Client: Which surface of the target does this nanobody cover?

Consultant: A mostly helical face of the flagellar biosynthesis protein FlgN from Clostridiaceae, along with an adjoining loop. All structures, and all verdicts on whether a mutation helps or hurts binding, are computed rather than measured.

Client: Here is the target: MLLELKHIMEEEYTVLKKLLEALREQNRYLVRREAFNLDKIVKILEERSKNVALLEMKRRKLTKNRPMREIIEEAKDDNLKKIYEDIVEVLQKMQFQKDTNEALIKHGMIFTHQMLRALNPNVEAKTYNSIGRSR

And the starting nanobody: QLQLVESGGGLVQAGGSMRLSCAASGSISNKIMGWHRQAPGKQRELVAAIFRSPYFYDDSVKGRFTISRDNTKNTVYLQMNSLKVEDTAVYYCARFVLLNPEADYWGQGTQVTVSS

Folding the sequences together gives this model.
């Protein structure tokens, strides 16, 4: 059980790092307004998120849904504890990056809407381009 | 705190169909959602899971159950067709918290009873 658990968690860590990397790429594409790359990265995010979910379920089946904190405390294995802590750190970074990206998406939509209203009350979509840029 | 409220359960004859709903009090966009069930005296088991699209079904329900979501309504669904007596259980909606299953968000559950 312990060796299999470490293997699953190492895989989880690897896929989580790849997911974080994709979130950072999404951030760059949002900032640069690279529409084509935004469509591409969404597919990558979905694929990597599915892999994380599959590994999460595999680990939960192996541990019978026991809290990881209990398993780590009982095992008294420094390597397992290290892997757990590394995963927690990656998850925290992912949450921050995800929140940042969601704020940028929301801000971009709000900014674009305000630009359309400010430029022409009788606005036509063709009159506003996709520049929605602040200085 | 995110709240999950299941509805749509009840009594149904074997071979029948039923649709469960799970209303969330906050956004579920980009969250992994799942349906679990617990039969009397049994352990709770994952039935189906969805991220942007379904990615898991338990072997006992494949081809009969369909999980779906409507992010604009913050709602997750479980369409259950060709119901069997062994599908009798309390069905729970959940949002997964990665790595930390003790912190998952759970609904209160809705009873599904399949009569022969």
């Amino acid at each position: 059980m312990l060796l299999e658990l470490k293997h699953i968690m190492e895989e989880e860590y690897t896929v989580l790092k790849k997911l974080l990397e994709a979130l950072r790429e999404q951030n760059r594409y949002l900032v640069r307004r690279e529409a084509f790359n935004l469509d591409k990265i969404v597919k990558i995010l979905e694929e990597r998120s599915k892999n994380v979910a599959l590994l999460e379920m595999k680990r939960r089946k192996l541990t019978k849904n026991r809290p990881m904190r209990e398993i780590i405390e009982e095992a008294k294995d420094d390597n397992l504890k290290k892997i757990y802590e590394d995963i927690v750190e990656v998850l925290q970074k992912m949450q921050f990056q995800k929140d940042t990206n969601e704020a940028l998406i929301k801000h971009g939509m709000i900014f674009t809407h305000q630009m359309l209203r400010a430029l022409n009350p009788n606005v036509e979509a063709k009159t506003y381009n996709s520049i929605g840029r602040s200085r | 705190q995110l709240q999950l409220v299941e509805s749509g359960g009840g009594l149904v004859q074997a071979g029948g169909s039923m649709r469960l709903s799970c209303a969330a009090s906050g956004s579920i966009s980009n969250k992994i959602m799942g349906w679990h069930r617990q039969a009397p005296g049994k352990q709770r088991e994952l039935v189906a899971a969805i991220f942007r699209s379904p990615y898991f079904y338990d072997d006992s329900v494949k081809g009969r159950f369909t999980i779906s979501r409507d992010n604009t309504k913050n709602t997750v669904y479980l369409q259950m067709n060709s119901l069997k007596v062994e599908d009798t259980a309390v069905y729970y909606c959940a949002r997964f918290v990665l790595l930390n299953p003790e912190a998952d968000y759970w609904g209160q559950g809705t009873q599904v009873t399949v009569s022969s």

Numbering runs sequentially along each chain, with no antibody scheme. Each candidate is made from, and compared with, the best design so far, the template. Good or bad for binding: E to W at position 102?

Consultant: Bad, the predictions say. In CDR3, E102 rests against the target's loop residue P67. With tryptophan there is no reliable model of the complex, so I can only infer that a bulky ring suits this spot poorly.

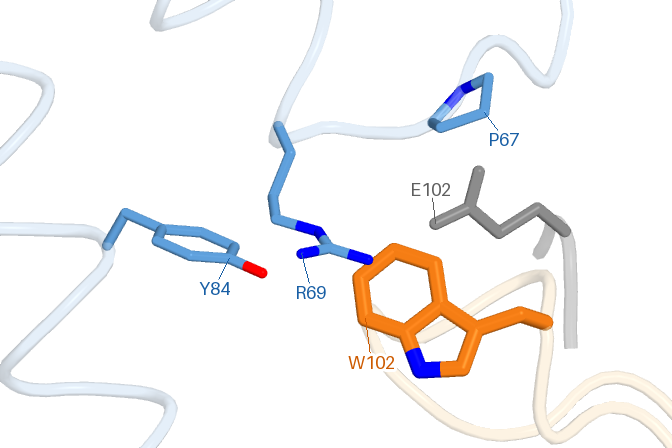
E to W at position 102, with the old side chain gray, the new one orange, and target P67, R69 and Y84 blue. Dashes in these pictures mark polar contacts in a single prediction; some don't hold up in repeat predictions, and the text doesn't count them.

Client: Explain briefly how K to W at position 31 changes binding.

Consultant: It erodes predicted binding. K31, in CDR1, sits near the target's K98, another positive charge. Tryptophan removes that repulsion, yet the nanobody finds no convincing placement. Perhaps the large double ring costs more than losing the charge gains.

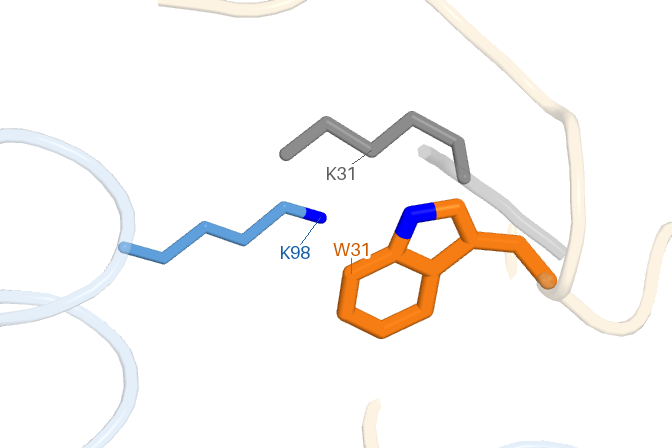
K to W at position 31, with target K98.

Client: Should I expect F to A at position 51 to leave binding intact, or change it?

Consultant: Expect it to stay about intact. This CDR2 position loses its contact with target S49, while the binder's F96 replaces its F56 against target M57. The ring seems dispensable here, but removing it gains nothing, so the template stays.

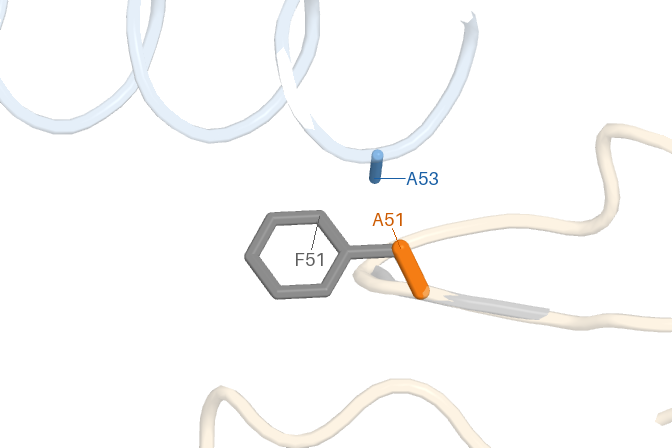
F to A at position 51, with target A53 and the old binder laid onto the new pose.

Client: Is A to G at position 103 good or bad?

Consultant: Very good, as modelled, and this candidate becomes the template. Neither residue makes lasting contact with the target, but other contacts change. The binder's I32, A49 and F51 gain target E56, M57 and K50 respectively, while its Y55 leaves target A53 and its F56 leaves target M57. Glycine allows backbone angles that alanine disfavors, which may let CDR3 relax and the nanobody seat better.

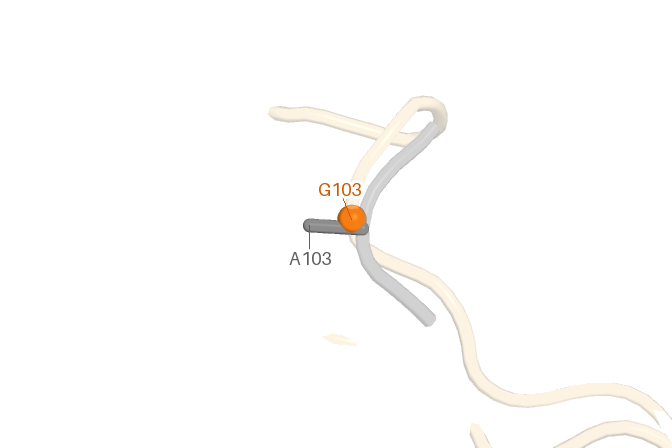
A to G at position 103, with no target residue close enough to draw.

Client: How does P to N at position 101 change binding?

Consultant: It sharply erodes predicted binding. P101, in CDR3, nestles against target R60 and N65, and the asparagine version has no dependable bound arrangement. Proline probably supplies both a compact contact surface and a fixed bend in the loop.

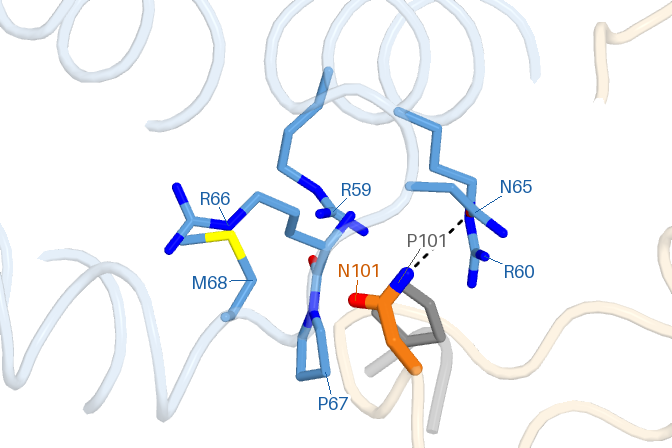
P to N at position 101, with target R59, R60 and N65 through M68.

Client: Would L to Q at position 99 preserve binding or change it?

Consultant: Change it, much for the worse, by prediction. L99, in CDR3, tucks among target Y84, I87 and L91, while its backbone hydrogen-bonds to target E56 and R59. Glutamine gives no trustworthy complex. Its polar amide is presumably a poor match for that greasy patch.

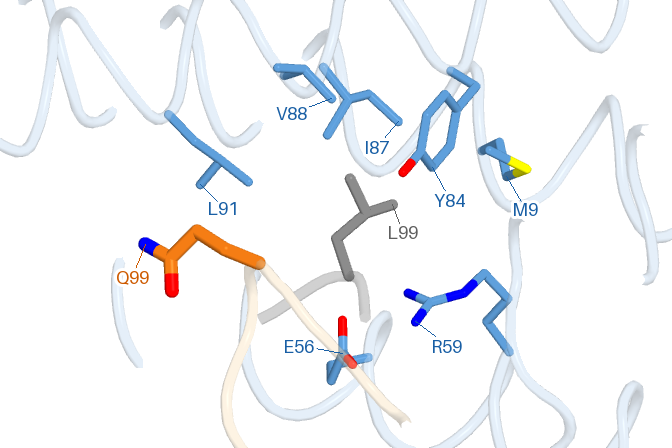
L to Q at position 99, laid onto the earlier design's pose, with target E56, R59, Y84, I87 and L91.

Client: Good or bad: K to Y at position 31?

Consultant: Good, in the predictions, and the template takes it on. The like-charge pairing with target K98 disappears, though tyrosine forms no stable contact of its own. Charge relief may help, but it cannot be everything, since tryptophan fares worse on the earlier template. The smaller, more polar ring may be easier to accommodate.

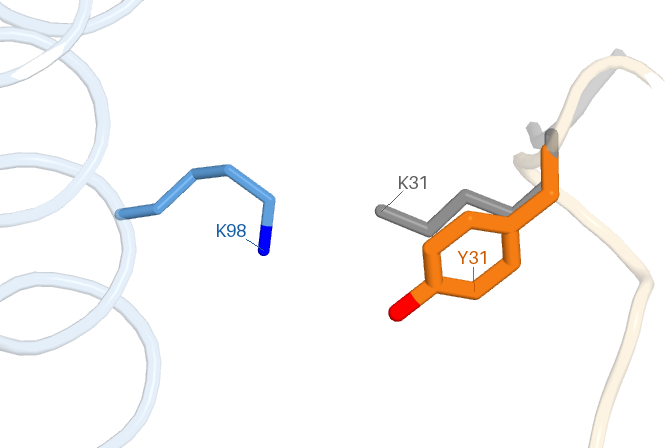
K to Y at position 31, with target K98.

Client: What does F to I at position 96 do?

Consultant: It leaves predicted binding about as is, and the template keeps F96. In CDR3, that ring lies against target M57 and R60. Isoleucine retains only M57, while the binder's Y55 gains a hydrogen bond to the backbone of target A53. A branched hydrophobic side chain seems an adequate substitute.

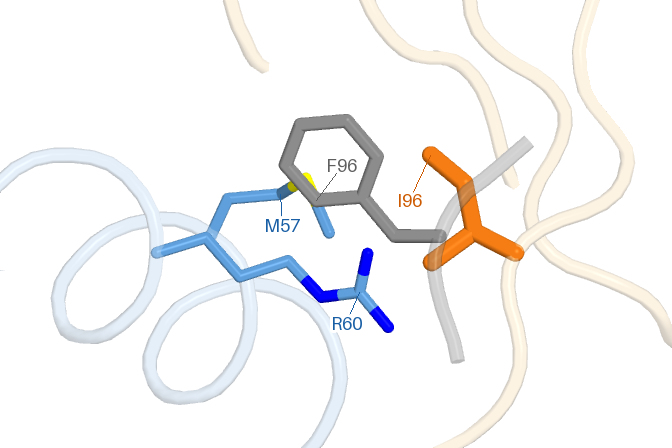
F to I at position 96, with target M57 and R60.

Client: Should I expect E to Y at position 102 to leave binding intact?

Consultant: No, expect a large change for the worse. Tyrosine trades target P67 for contact and a hydrogen bond with target R69, and the nanobody shifts. Among other changes, its N100 gains a hydrogen bond to the backbone of target R66, but its I32 loses target E56 and its F51 loses target K50 and A53. As with tryptophan, a large ring here may disturb the overall fit.

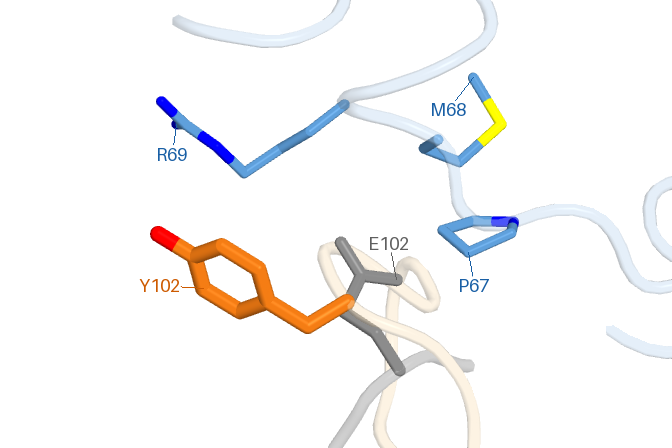
E to Y at position 102, with target P67, M68 and R69.

Client: Good or bad for binding: D to Y at position 104?

Consultant: Very bad, as computed. D104, near the end of CDR3, forms a salt bridge with target R60. Tyrosine has no negative charge to offer that arginine, a plausible reason why no clear binding mode emerges.

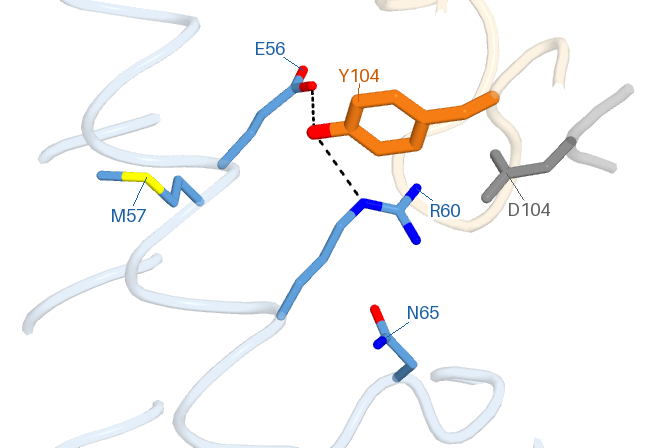
D to Y at position 104, with target E56, M57, R60 and N65.

Client: Explain how F to P at position 96 changes binding.

Consultant: It severely weakens modelled binding. The ring that meets target M57 and R60 is gone, and the nanobody's placement becomes uncertain. Since isoleucine is tolerated, the likelier problem is proline itself, which constrains the backbone and lacks an amide hydrogen.

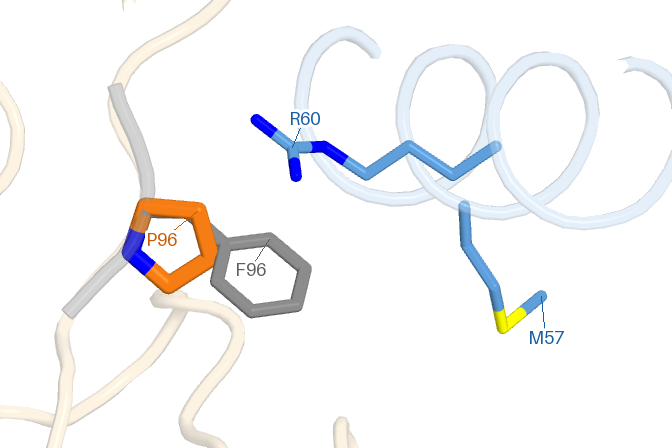
F to P at position 96, with target M57 and R60.

Client: Does D to E at position 104 leave binding intact, or change it?

Consultant: It changes predicted binding, much for the worse. Glutamate keeps the charge that pairs with target R60, yet yields no credible complex. It is one methylene longer, which suggests that the salt bridge or the loop's shape depends on aspartate's exact reach.

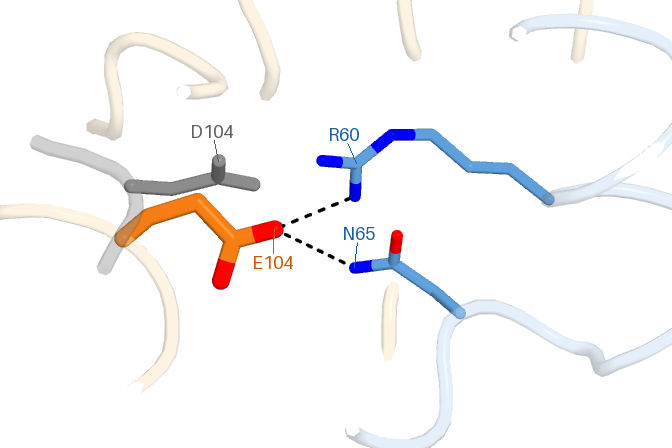
D to E at position 104, with target R60 and N65.

Client: Is P to D at position 101 good or bad?

Consultant: The prediction is very bad. Aspartate still touches target N65 and forms salt bridges with target R59 and R60, but it also approaches the target's negative E56. The nanobody moves, bringing its R52 near the like-charged target K50 and, despite some new contacts, losing others at target S49, A53 and M57. Taken with asparagine, this suggests that proline's shape matters more than added polar bonds.

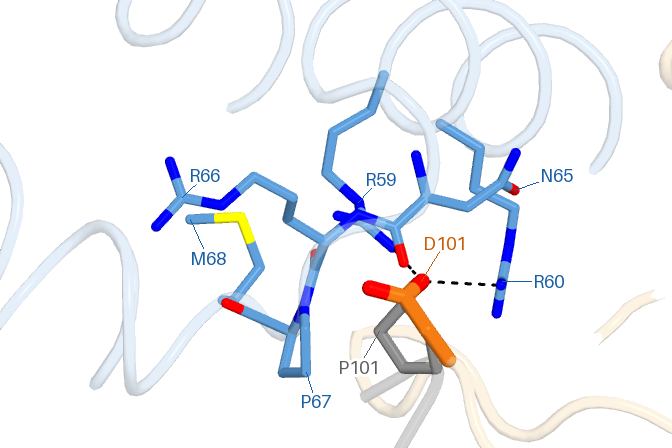
P to D at position 101, with target R59, R60 and N65 through M68.

Client: What does L to Y at position 99 do to binding?

Consultant: It greatly lowers expected binding. Tyrosine keeps leucine's hydrophobic partners, reaches target M9 and hydrogen-bonds to target E12. However, the binder shifts, the backbone bond to target R59 goes, and the binder's N100 loses its hydrogen bond to target Y84. The site appears to suit leucine's size as well as its nonpolar character.

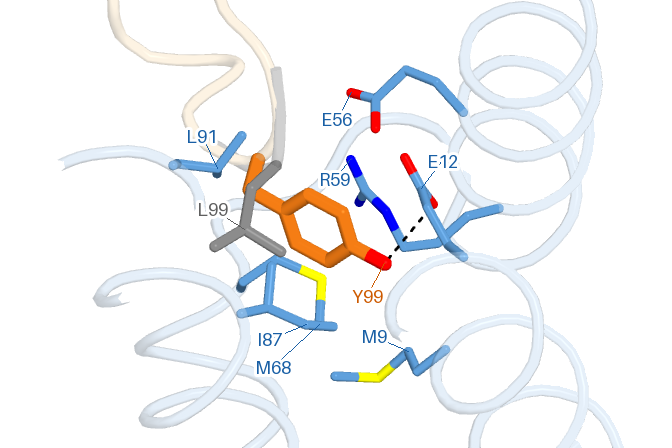
L to Y at position 99, with target M9, E12, E56, R59, I87 and L91.

Client: Should I expect D to G at position 104 to preserve binding or alter it?

Consultant: Expect it to be far worse. The salt bridge to target R60 vanishes with nothing in its place, and the binder's I32, A49 and F51 lose target E56, M57 and S49 respectively. With tyrosine and glutamate also faring badly, aspartate looks like an anchor for the wider interface.

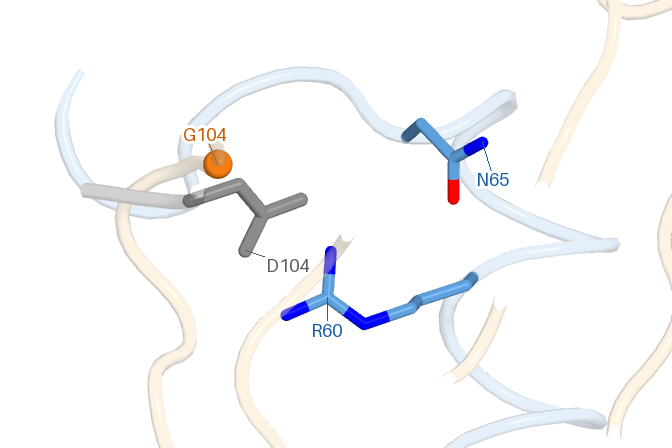
D to G at position 104, with target R60 and N65.

Client: Good or bad: L to W at position 98?

Consultant: Very bad, as predicted. L98, in CDR3, fits against target V52, E56 and L91. Tryptophan keeps these and adds others, including target L16, L19, M94 and P121, so the contacts alone do not explain the drop. Fitting the larger ring may introduce strain.

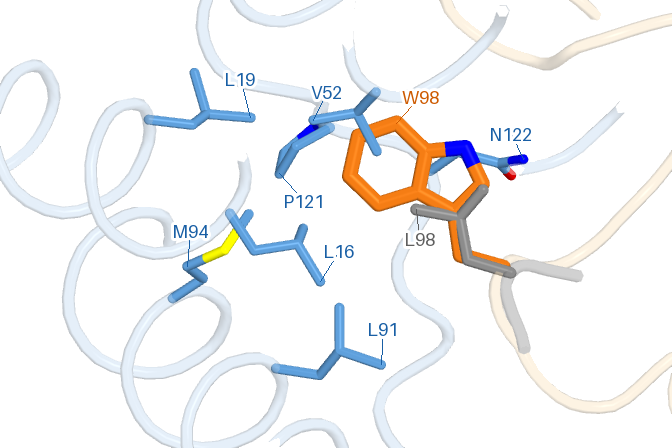
L to W at position 98, with target L16, L19, V52, L91, M94 and P121.

Client: Briefly, how does P to V at position 54 change binding?

Consultant: It boosts predicted binding, and the mutation joins the template. This CDR2 proline has no consistent contact, whereas valine meets the target's K50, L54 and M57. The binder's Y55 gives up target L54, and its F96 gives up target M57. Valine plausibly covers this largely nonpolar stretch of helix better, though freeing the backbone from proline may also help.

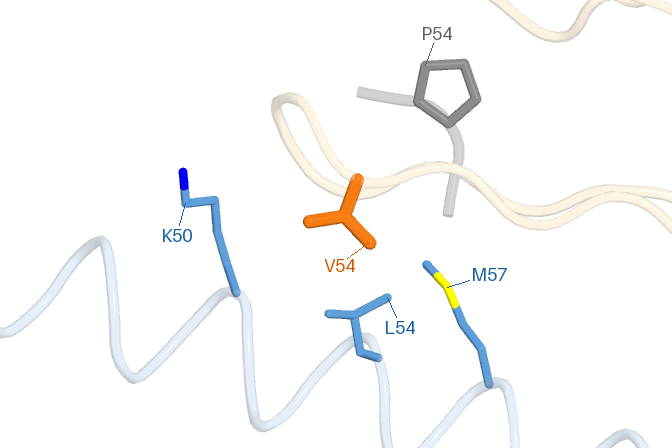
P to V at position 54, with target K50, L54 and M57 and the old binder laid onto the new pose.

Client: Which candidate ranks best overall?

Consultant: That one, predicted to bind far better than the start, with a confidently modelled interface. It carries K to Y at position 31, P to V at position 54 and A to G at position 103: QLQLVESGGGLVQAGGSMRLSCAASGSISNYIMGWHRQAPGKQRELVAAIFRSVYFYDDSVKGRFTISRDNTKNTVYLQMNSLKVEDTAVYYCARFVLLNPEGDYWGQGTQVTVSS

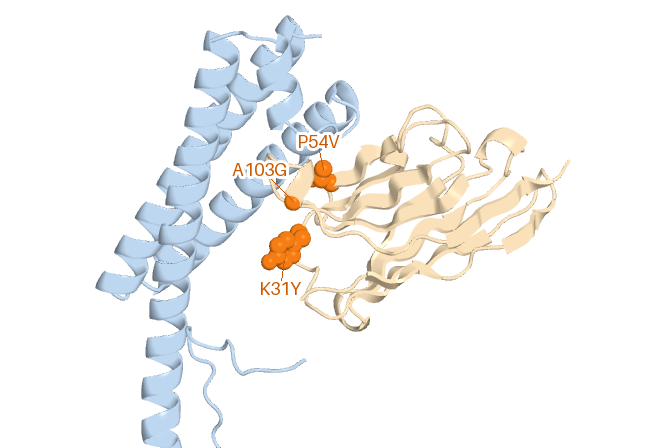
The final complex, with the target pale blue, the binder pale orange and the side chains that differ from the start as orange spheres.

Client: So what does this target want from a binder?

Consultant: The predictions favor a closely fitted CDR3. That means leucines at 98 and 99 for the hydrophobic patch around target V52, Y84, I87 and L91, and backbone hydrogen bonds to target E56, R59 and R60. They also favor proline at 101, glycine at 103, and aspartate specifically at 104 to pair with target R60.

Along the helix, they favor nonpolar side chains such as the binder's I32 and V54 around target M57, with its R52 pairing with target E46. Tyrosine does better than lysine at 31, while alanine at 51 and isoleucine at 96 are tolerated where tried.

They disfavor tryptophan at 31, proline at 96, large rings at 98, 99 or 102, and polar replacements at 99 or 101. Extra contacts seem to be worth little when they disturb the way CDR3 sits.